Client: What is the target, and where is the site?

Consultant: It is an HPt domain-containing protein from Wenzhouxiangellaceae, possibly just one domain of it. The site spans several helices and a short loop.

Client: The target sequence is MTKPLLCPSQLAEIRALEKVRPGFPEQMLALFGEAARESLDGCFGAWLSEDGPQLQSFAHRLKGTAASFGALELRQKAERLEIDAGRETPIERQRLTDIEQTIEATRQAYADWLSRT

My starting nanobody is QVQLVESGGGLVQPGGSLRLSCAASGFTLDDVIMAWFRQAPGKEREGVSWLDLGDGRTTYVDSVKDRFTISRHNANNTVYLQMNMLKPEDTAIYYCAAYAFRRSPSGFGFEVYWGQGTQVTVSS

Here is the predicted structure of the unmutated complex.
Amino acid sequence: MTKPLLCPSQLAEIRALEKVRPGFPEQMLALFGEAARESLDGCFGAWLSEDGPQLQSFAHRLKGTAASFGALELRQKAERLEIDAGRETPIERQRLTDIEQTIEATRQAYADWLSRT
Amino acid sequence: QVQLVESGGGLVQPGGSLRLSCAASGFTLDDVIMAWFRQAPGKEREGVSWLDLGDGRTTYVDSVKDRFTISRHNANNTVYLQMNMLKPEDTAIYYCAAYAFRRSPSGFGFEVYWGQGTQVTVSS
């Protein structure tokens, strides 16, 4: 049984709000893409600079963005990164590229969901 | 801190009217959707009405359409639900909810706040 990338109940809530705010699901996708990219770029910059506190700060931002969007897998990865950055655990570049891939998979899953409904 | 406080519930006969109030505090009502939900005994909480505070747009579930009206007080942070033509099946705890959308230097946020509820009972 595979974990969903997106929370089904939160997707339903986003869709329900379209009745009072036209275009809301599309707006949420655009906001997610912008915010996730900014946070990810921040994570890479902090990682390159070996700035653990700054990496923790950007991971925290990414976690919040994921939570607001119902991005379950991304939220979990961002939370782990936040914890590890706070402990000054050595962090491999692969952690950040994996998060980047998860962001894109999440964005695509949402776009697919929009096209079906 | 954000608080939503409902009032105006009570006992009313079928066909009667009640007006619920929701006093909101602890946030600026710039980009907020206000909503009323209800939960009857043994049932899941269901949405009843929504009001977008930004443009004034409203919507209602079919079962209350043309009987309930959601509105706001222009001078304060109070949202109302006027309930007319009440039926026994409208009996429930009614909850005020707020969907608050936020952008900040630290990121994007979407939060849902709930009141504690007010009882509405429609019975002869």

Consultant: Numbering runs sequentially along each chain, without an antibody scheme. All structures and binding outcomes here are computed, not measured. Each mutant is compared with the parent, the best design so far.

Client: Binder Ser106, in CDR3, grazes target Arg61. Is p.Ser106Thr predicted to be beneficial, detrimental or neutral?

Consultant: Neutral, so the parent stays. Threonine makes a hydrogen bond involving the backbone with target Arg61, but this conservative edit apparently adds little.

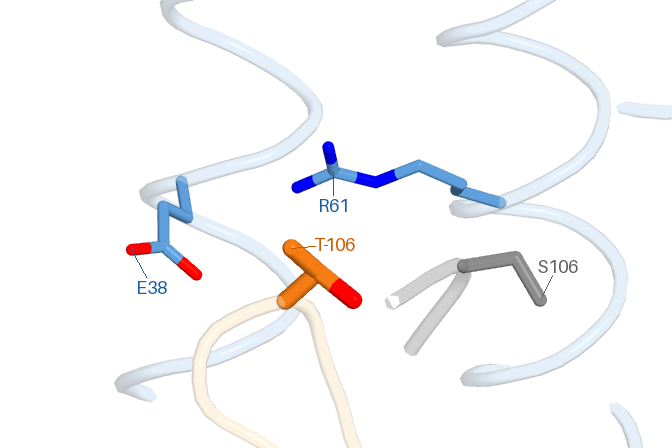
The p.Ser106Thr edit near target Glu38 and Arg61, with the old side chain gray, the new one orange and target residues blue. Each close-up shows one of several predicted models, with close polar atoms joined by dashes; the description keeps to bonds found in a majority of the models.

Client: In CDR3, Phe101 rests against target Arg21 and Phe24, and Phe108 against Met28, Leu31 and Ser68. Does p.Phe101Val + p.Phe108Leu improve the binder?

Consultant: It appears so in the predictions, and both edits are carried forward. Val101 meets target Met28, while Leu108 contacts Leu31, Ala35 and Phe69 and forms a backbone hydrogen bond with Thr65. Smaller aliphatic groups may settle better between these helices, though neither edit can be credited alone.

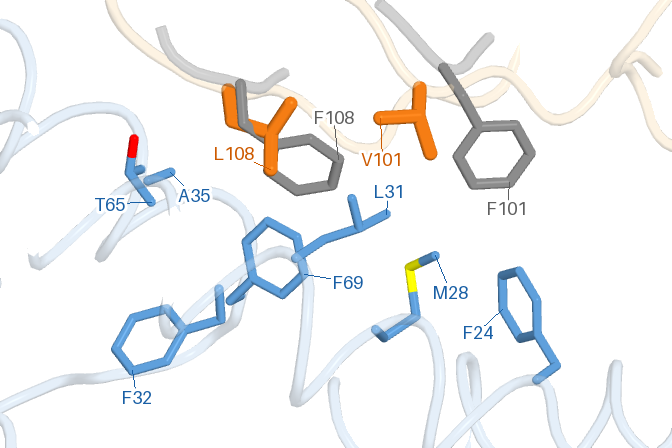
The p.Phe101Val + p.Phe108Leu edits amid target Phe24, Met28, Leu31, Ala35, Thr65 and Phe69.

Client: Tyr99 in CDR3 lies against target Leu17. Would p.Tyr99Val bind any differently from the parent?

Consultant: Yes, more weakly by prediction, so it is dropped. Valine still reaches Leu17, but binder Ile33 loses target Leu17 and Arg21, and binder Arg57 loses Pro22. The large ring probably helps seat the neighboring loops.

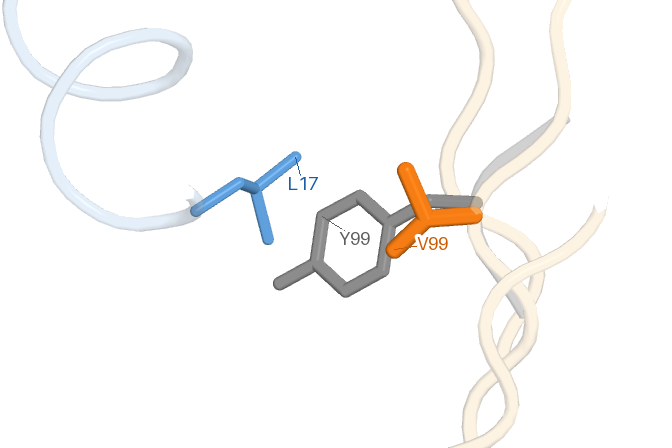
The p.Tyr99Val edit beside target Leu17.

Client: Gly109 in CDR3 only brushes target Ser68. Tell me whether p.Gly109Glu gains or loses affinity.

Consultant: It gains predicted affinity and becomes the parent. Glutamate also just brushes Ser68, so its own contacts don't explain this. Elsewhere, binder Val101 picks up target Phe24 and binder Arg103 engages Glu34 and Ala35, while binder Leu108 gives up Ala35 and Phe69. Replacing a flexible glycine may reshape the loop.

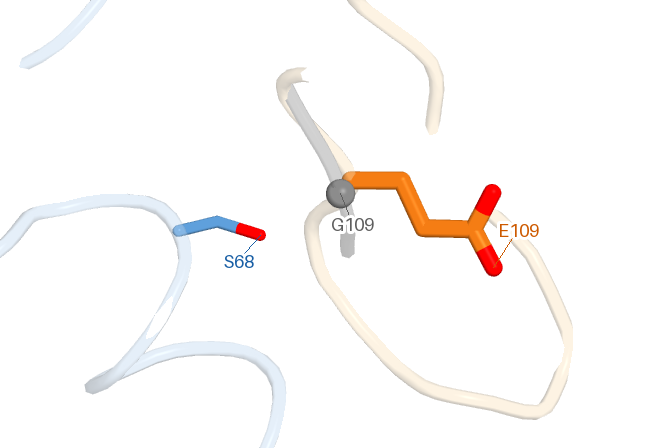
The p.Gly109Glu edit beside target Ser68.

Client: Val32 in CDR1 skims target Arg21, and Val112 in CDR3 skims Glu13. What is the expected affinity change for p.Val32Ala + p.Val112Glu?

Consultant: A large predicted decrease, so neither is kept. Ala32 still skims Arg21, Glu112 finds no lasting partner, and the salt bridge from binder Arg103 to target Glu34 disappears. Glutamate may be repelled by target Glu13, or alanine may support CDR1 less well; the pair leaves that unresolved.

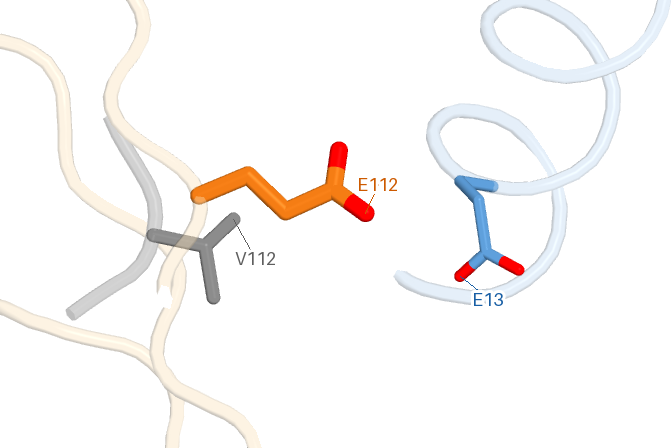
The p.Val112Glu edit near target Glu13.

Client: Arg103 in CDR3 forms salt bridges with target Glu34 and Glu38 and leans on Ala35. Which label suits p.Arg103Phe: beneficial, detrimental or neutral?

Consultant: Neutral in the predictions, and the parent stands. The ring makes only glancing contact with Ala35, and both bridges are gone. They seem to contribute little overall, perhaps because water competes for the charges.

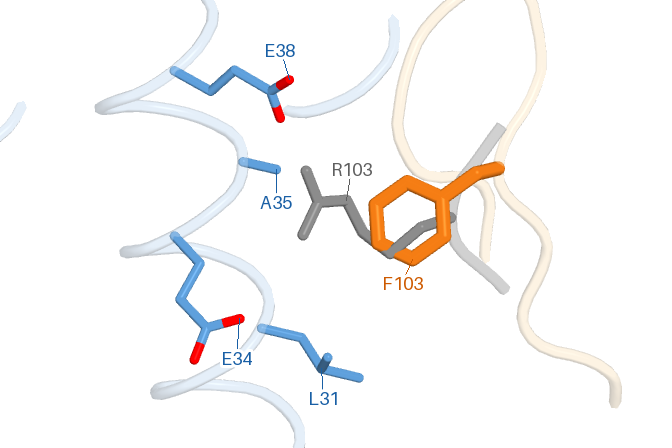
The p.Arg103Phe edit near target Leu31, Glu34, Ala35 and Glu38.

Client: Thr58 in CDR2 hardly reaches target Val20. Is the binder improved by p.Thr58Met?

Consultant: It appears not; predicted binding is about the same, so threonine stays. Methionine gets no better hold on Val20, suggesting that its extra length goes unused at this edge.

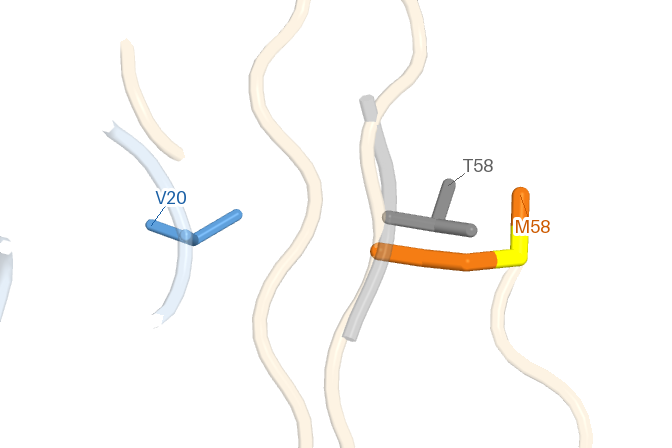
The p.Thr58Met edit near target Val20.

Client: Phe110 in CDR3 nestles among target Ile14, Leu17, Phe24 and Met28, with a backbone hydrogen bond to Ser68. Would p.Phe110Leu change how it binds?

Consultant: Yes, it is predicted to bind far more weakly, and is discarded. The complex has no reliable modelled arrangement, so I can't describe new contacts. Leucine presumably cannot fill this hydrophobic pocket as the broad, flat ring does.

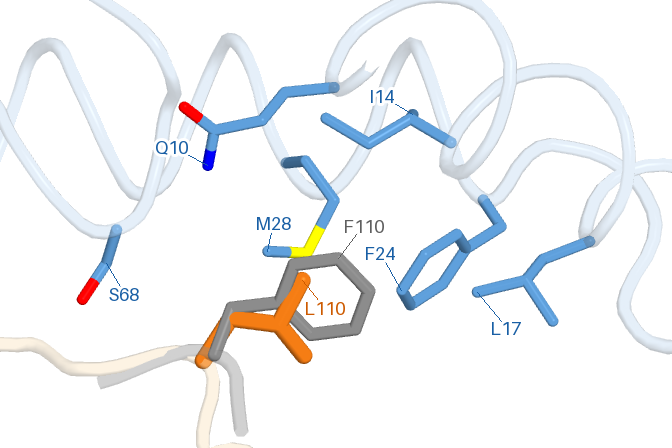
The p.Phe110Leu edit among target Ile14, Leu17, Phe24, Met28 and Ser68.

Client: Asp52 in CDR2 makes a salt bridge with target Arg21. Does p.Asp52Gln gain or lose affinity?

Consultant: It loses a great deal of predicted affinity, so aspartate remains. Glutamine still touches Arg21 and hydrogen-bonds to it, but a longer, neutral amide is evidently a poor substitute for the negative charge.

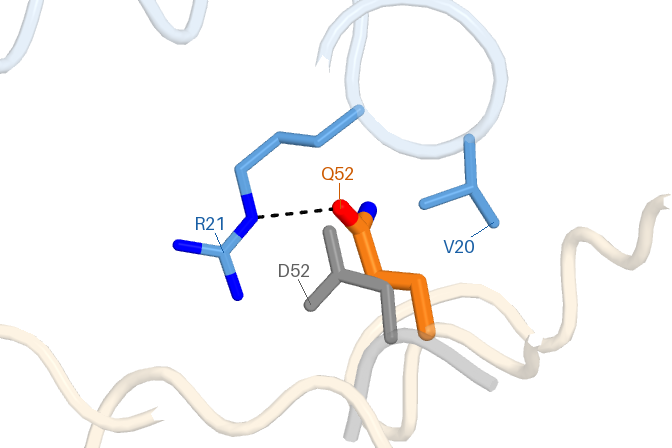
The p.Asp52Gln edit beside target Val20 and Arg21.

Client: Asp31 in CDR1 also pairs with target Arg21, and hydrogen-bonds to Gln27. What affinity change is expected for p.Asp31Lys?

Consultant: A large computed decrease, with no trustworthy placement of the binder, so the parent holds. Reversing the charge removes a salt bridge and probably sets lysine against the positive Arg21.

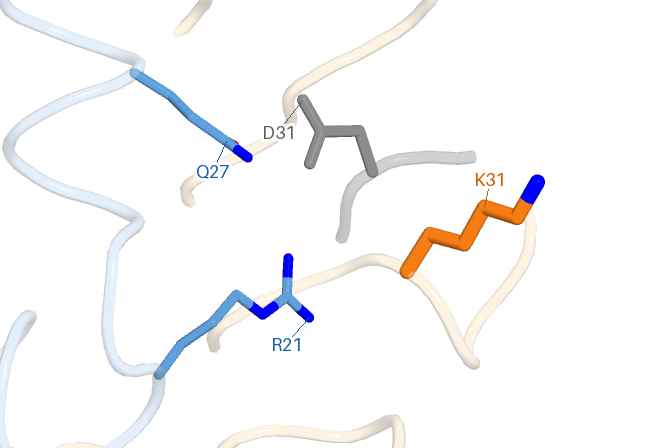
The p.Asp31Lys edit near target Arg21 and Gln27.

Client: Ile33 in CDR1 sits against target Leu17, Val20 and Arg21. Would you call p.Ile33Val beneficial, detrimental or neutral?

Consultant: Strongly detrimental by prediction, and it is not kept. Valine touches the same residues, so the contacts don't account for the drop. Losing a methyl group may loosen a snug fit.

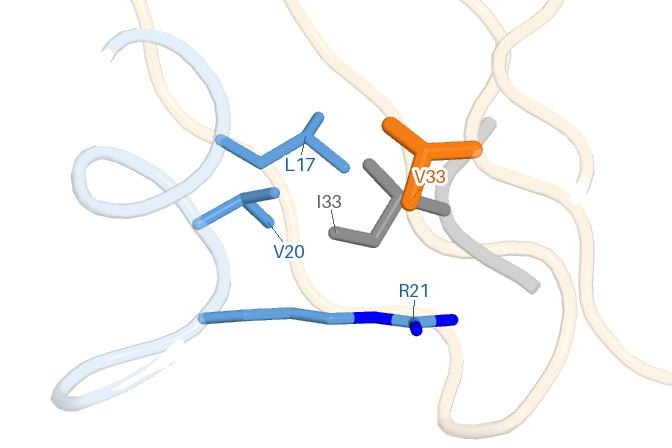
The p.Ile33Val edit against target Leu17, Val20 and Arg21.

Client: Back to Arg103, with its bridges to target Glu34 and Glu38 and its contact with Ala35. Does p.Arg103Leu improve the binder?

Consultant: It appears so; predicted binding strengthens, and this mutant becomes the parent. Leucine lies against target Leu31, Glu34 and Ala35. Phenylalanine made little contact here, so the gain probably comes from a branched nonpolar shape that fits the helix surface, rather than from hydrophobicity alone.

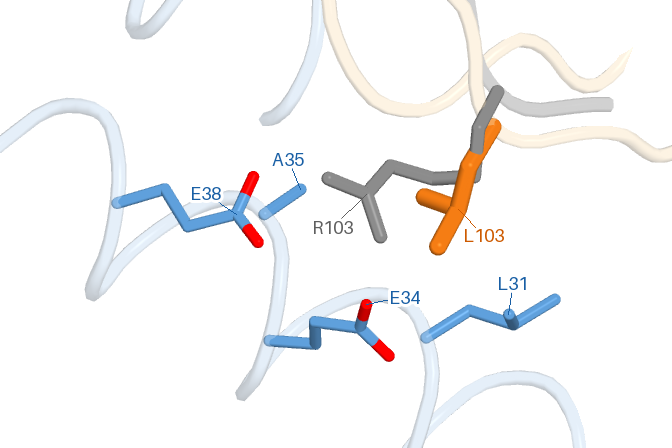
The p.Arg103Leu edit by target Leu31, Glu34, Ala35 and Glu38.

Client: Ser106 still only grazes target Arg61. Would p.Ser106Asp bind differently from the parent?

Consultant: No, essentially no differently in the predictions, so serine stays. Aspartate passes close to target His60, Arg61, Gly64 and Thr65 without forming a salt bridge. Together with the threonine mutant, this suggests a position tolerant of small polar residues.

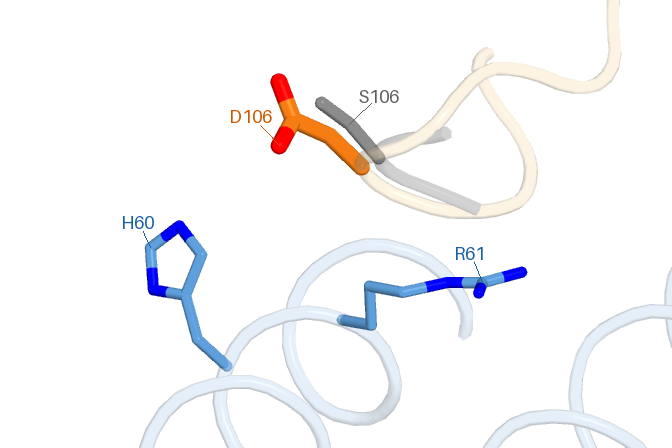
The p.Ser106Asp edit near target His60 and Arg61.

Client: Thr58 is at the fringe of target Val20, and Leu103 covers Leu31, Glu34 and Ala35. Does p.Thr58Val + p.Leu103Trp gain or lose affinity?

Consultant: It loses predicted affinity, and both edits are dropped. Val58 remains marginal. Trp103 keeps target Glu34 and Ala35 but misses Leu31, and binder Leu108 loses Phe32 and Ser68. The bulky ring may displace CDR3, although a contribution from Val58 can't be excluded.

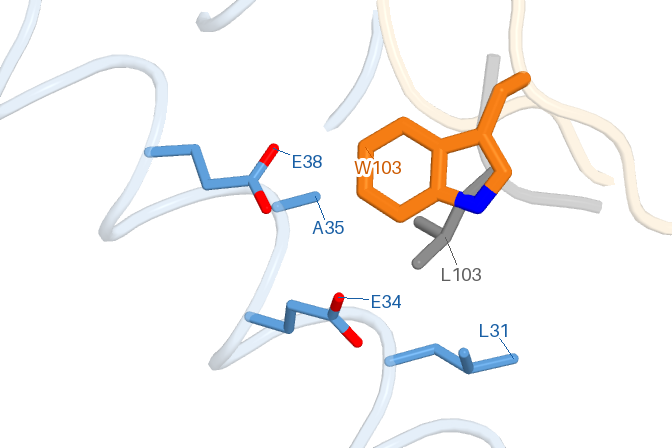
The p.Leu103Trp edit by target Leu31, Glu34, Ala35 and Glu38.

Client: Arg57 in CDR2 stretches across target Val20 and Pro22. What is the expected affinity change for p.Arg57Ser?

Consultant: A large predicted decrease, so arginine is retained. Serine hydrogen-bonds to the backbone of Val20 but no longer covers it or Pro22. Farther away, binder Val101 loses target Phe24, and binder Leu103 loses Leu31 and Glu34. The long side chain probably steadies the whole binder against this loop.

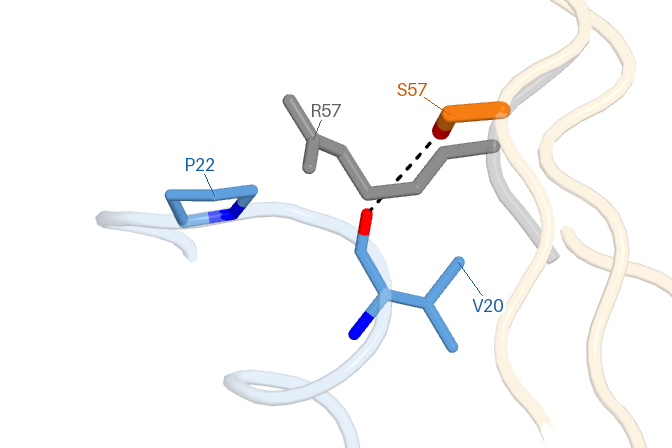
The p.Arg57Ser edit near target Val20 and Pro22.

Client: Which design is best overall?

Consultant: The one carrying p.Phe101Val + p.Arg103Leu + p.Phe108Leu + p.Gly109Glu, all in CDR3. It is predicted to bind far better than the starting nanobody, with a confidently modelled interface.

Its sequence is QVQLVESGGGLVQPGGSLRLSCAASGFTLDDVIMAWFRQAPGKEREGVSWLDLGDGRTTYVDSVKDRFTISRHNANNTVYLQMNMLKPEDTAIYYCAAYAVRLSPSGLEFEVYWGQGTQVTVSS

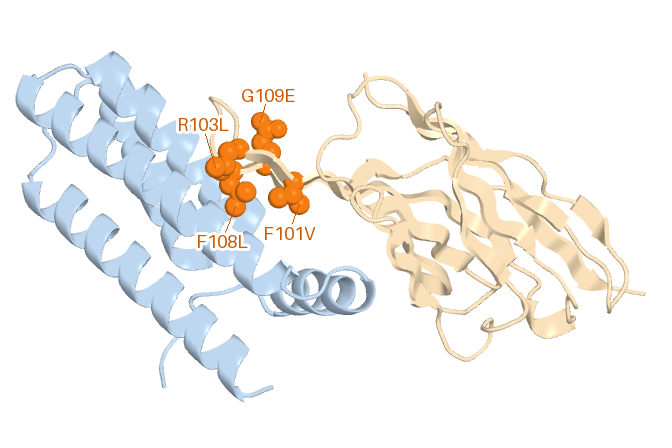
The final complex, with the target pale blue, the binder pale orange and the side chains that differ from the start as orange spheres.

Client: So what does this target want from a binder?

Consultant: At the target's loop, the predictions favor negative charges around Arg21, supplied by binder Asp31 and Asp52. They also favor close coverage of target Leu17, Val20 and Pro22, shared among binder Ile33, Tyr99 and Arg57.

On the helices, they favor binder Phe110 in the pocket lined by target Leu17, Phe24 and Met28. Moderately sized aliphatic residues, binder Val101, Leu103 and Leu108, suit the surface running from target Phe24 through Leu31 to Phe69. Glutamate is preferred to glycine at binder position 109, probably indirectly, while positions 58 and 106 offer no gain among the edits tried.

The predictions argue against removing or reversing the charges facing target Arg21, and against shrinking binder residues 33, 57, 99 or 110. Aromatic rings at binder position 103 show no benefit, and the paired edits at 32 and 112 are best avoided.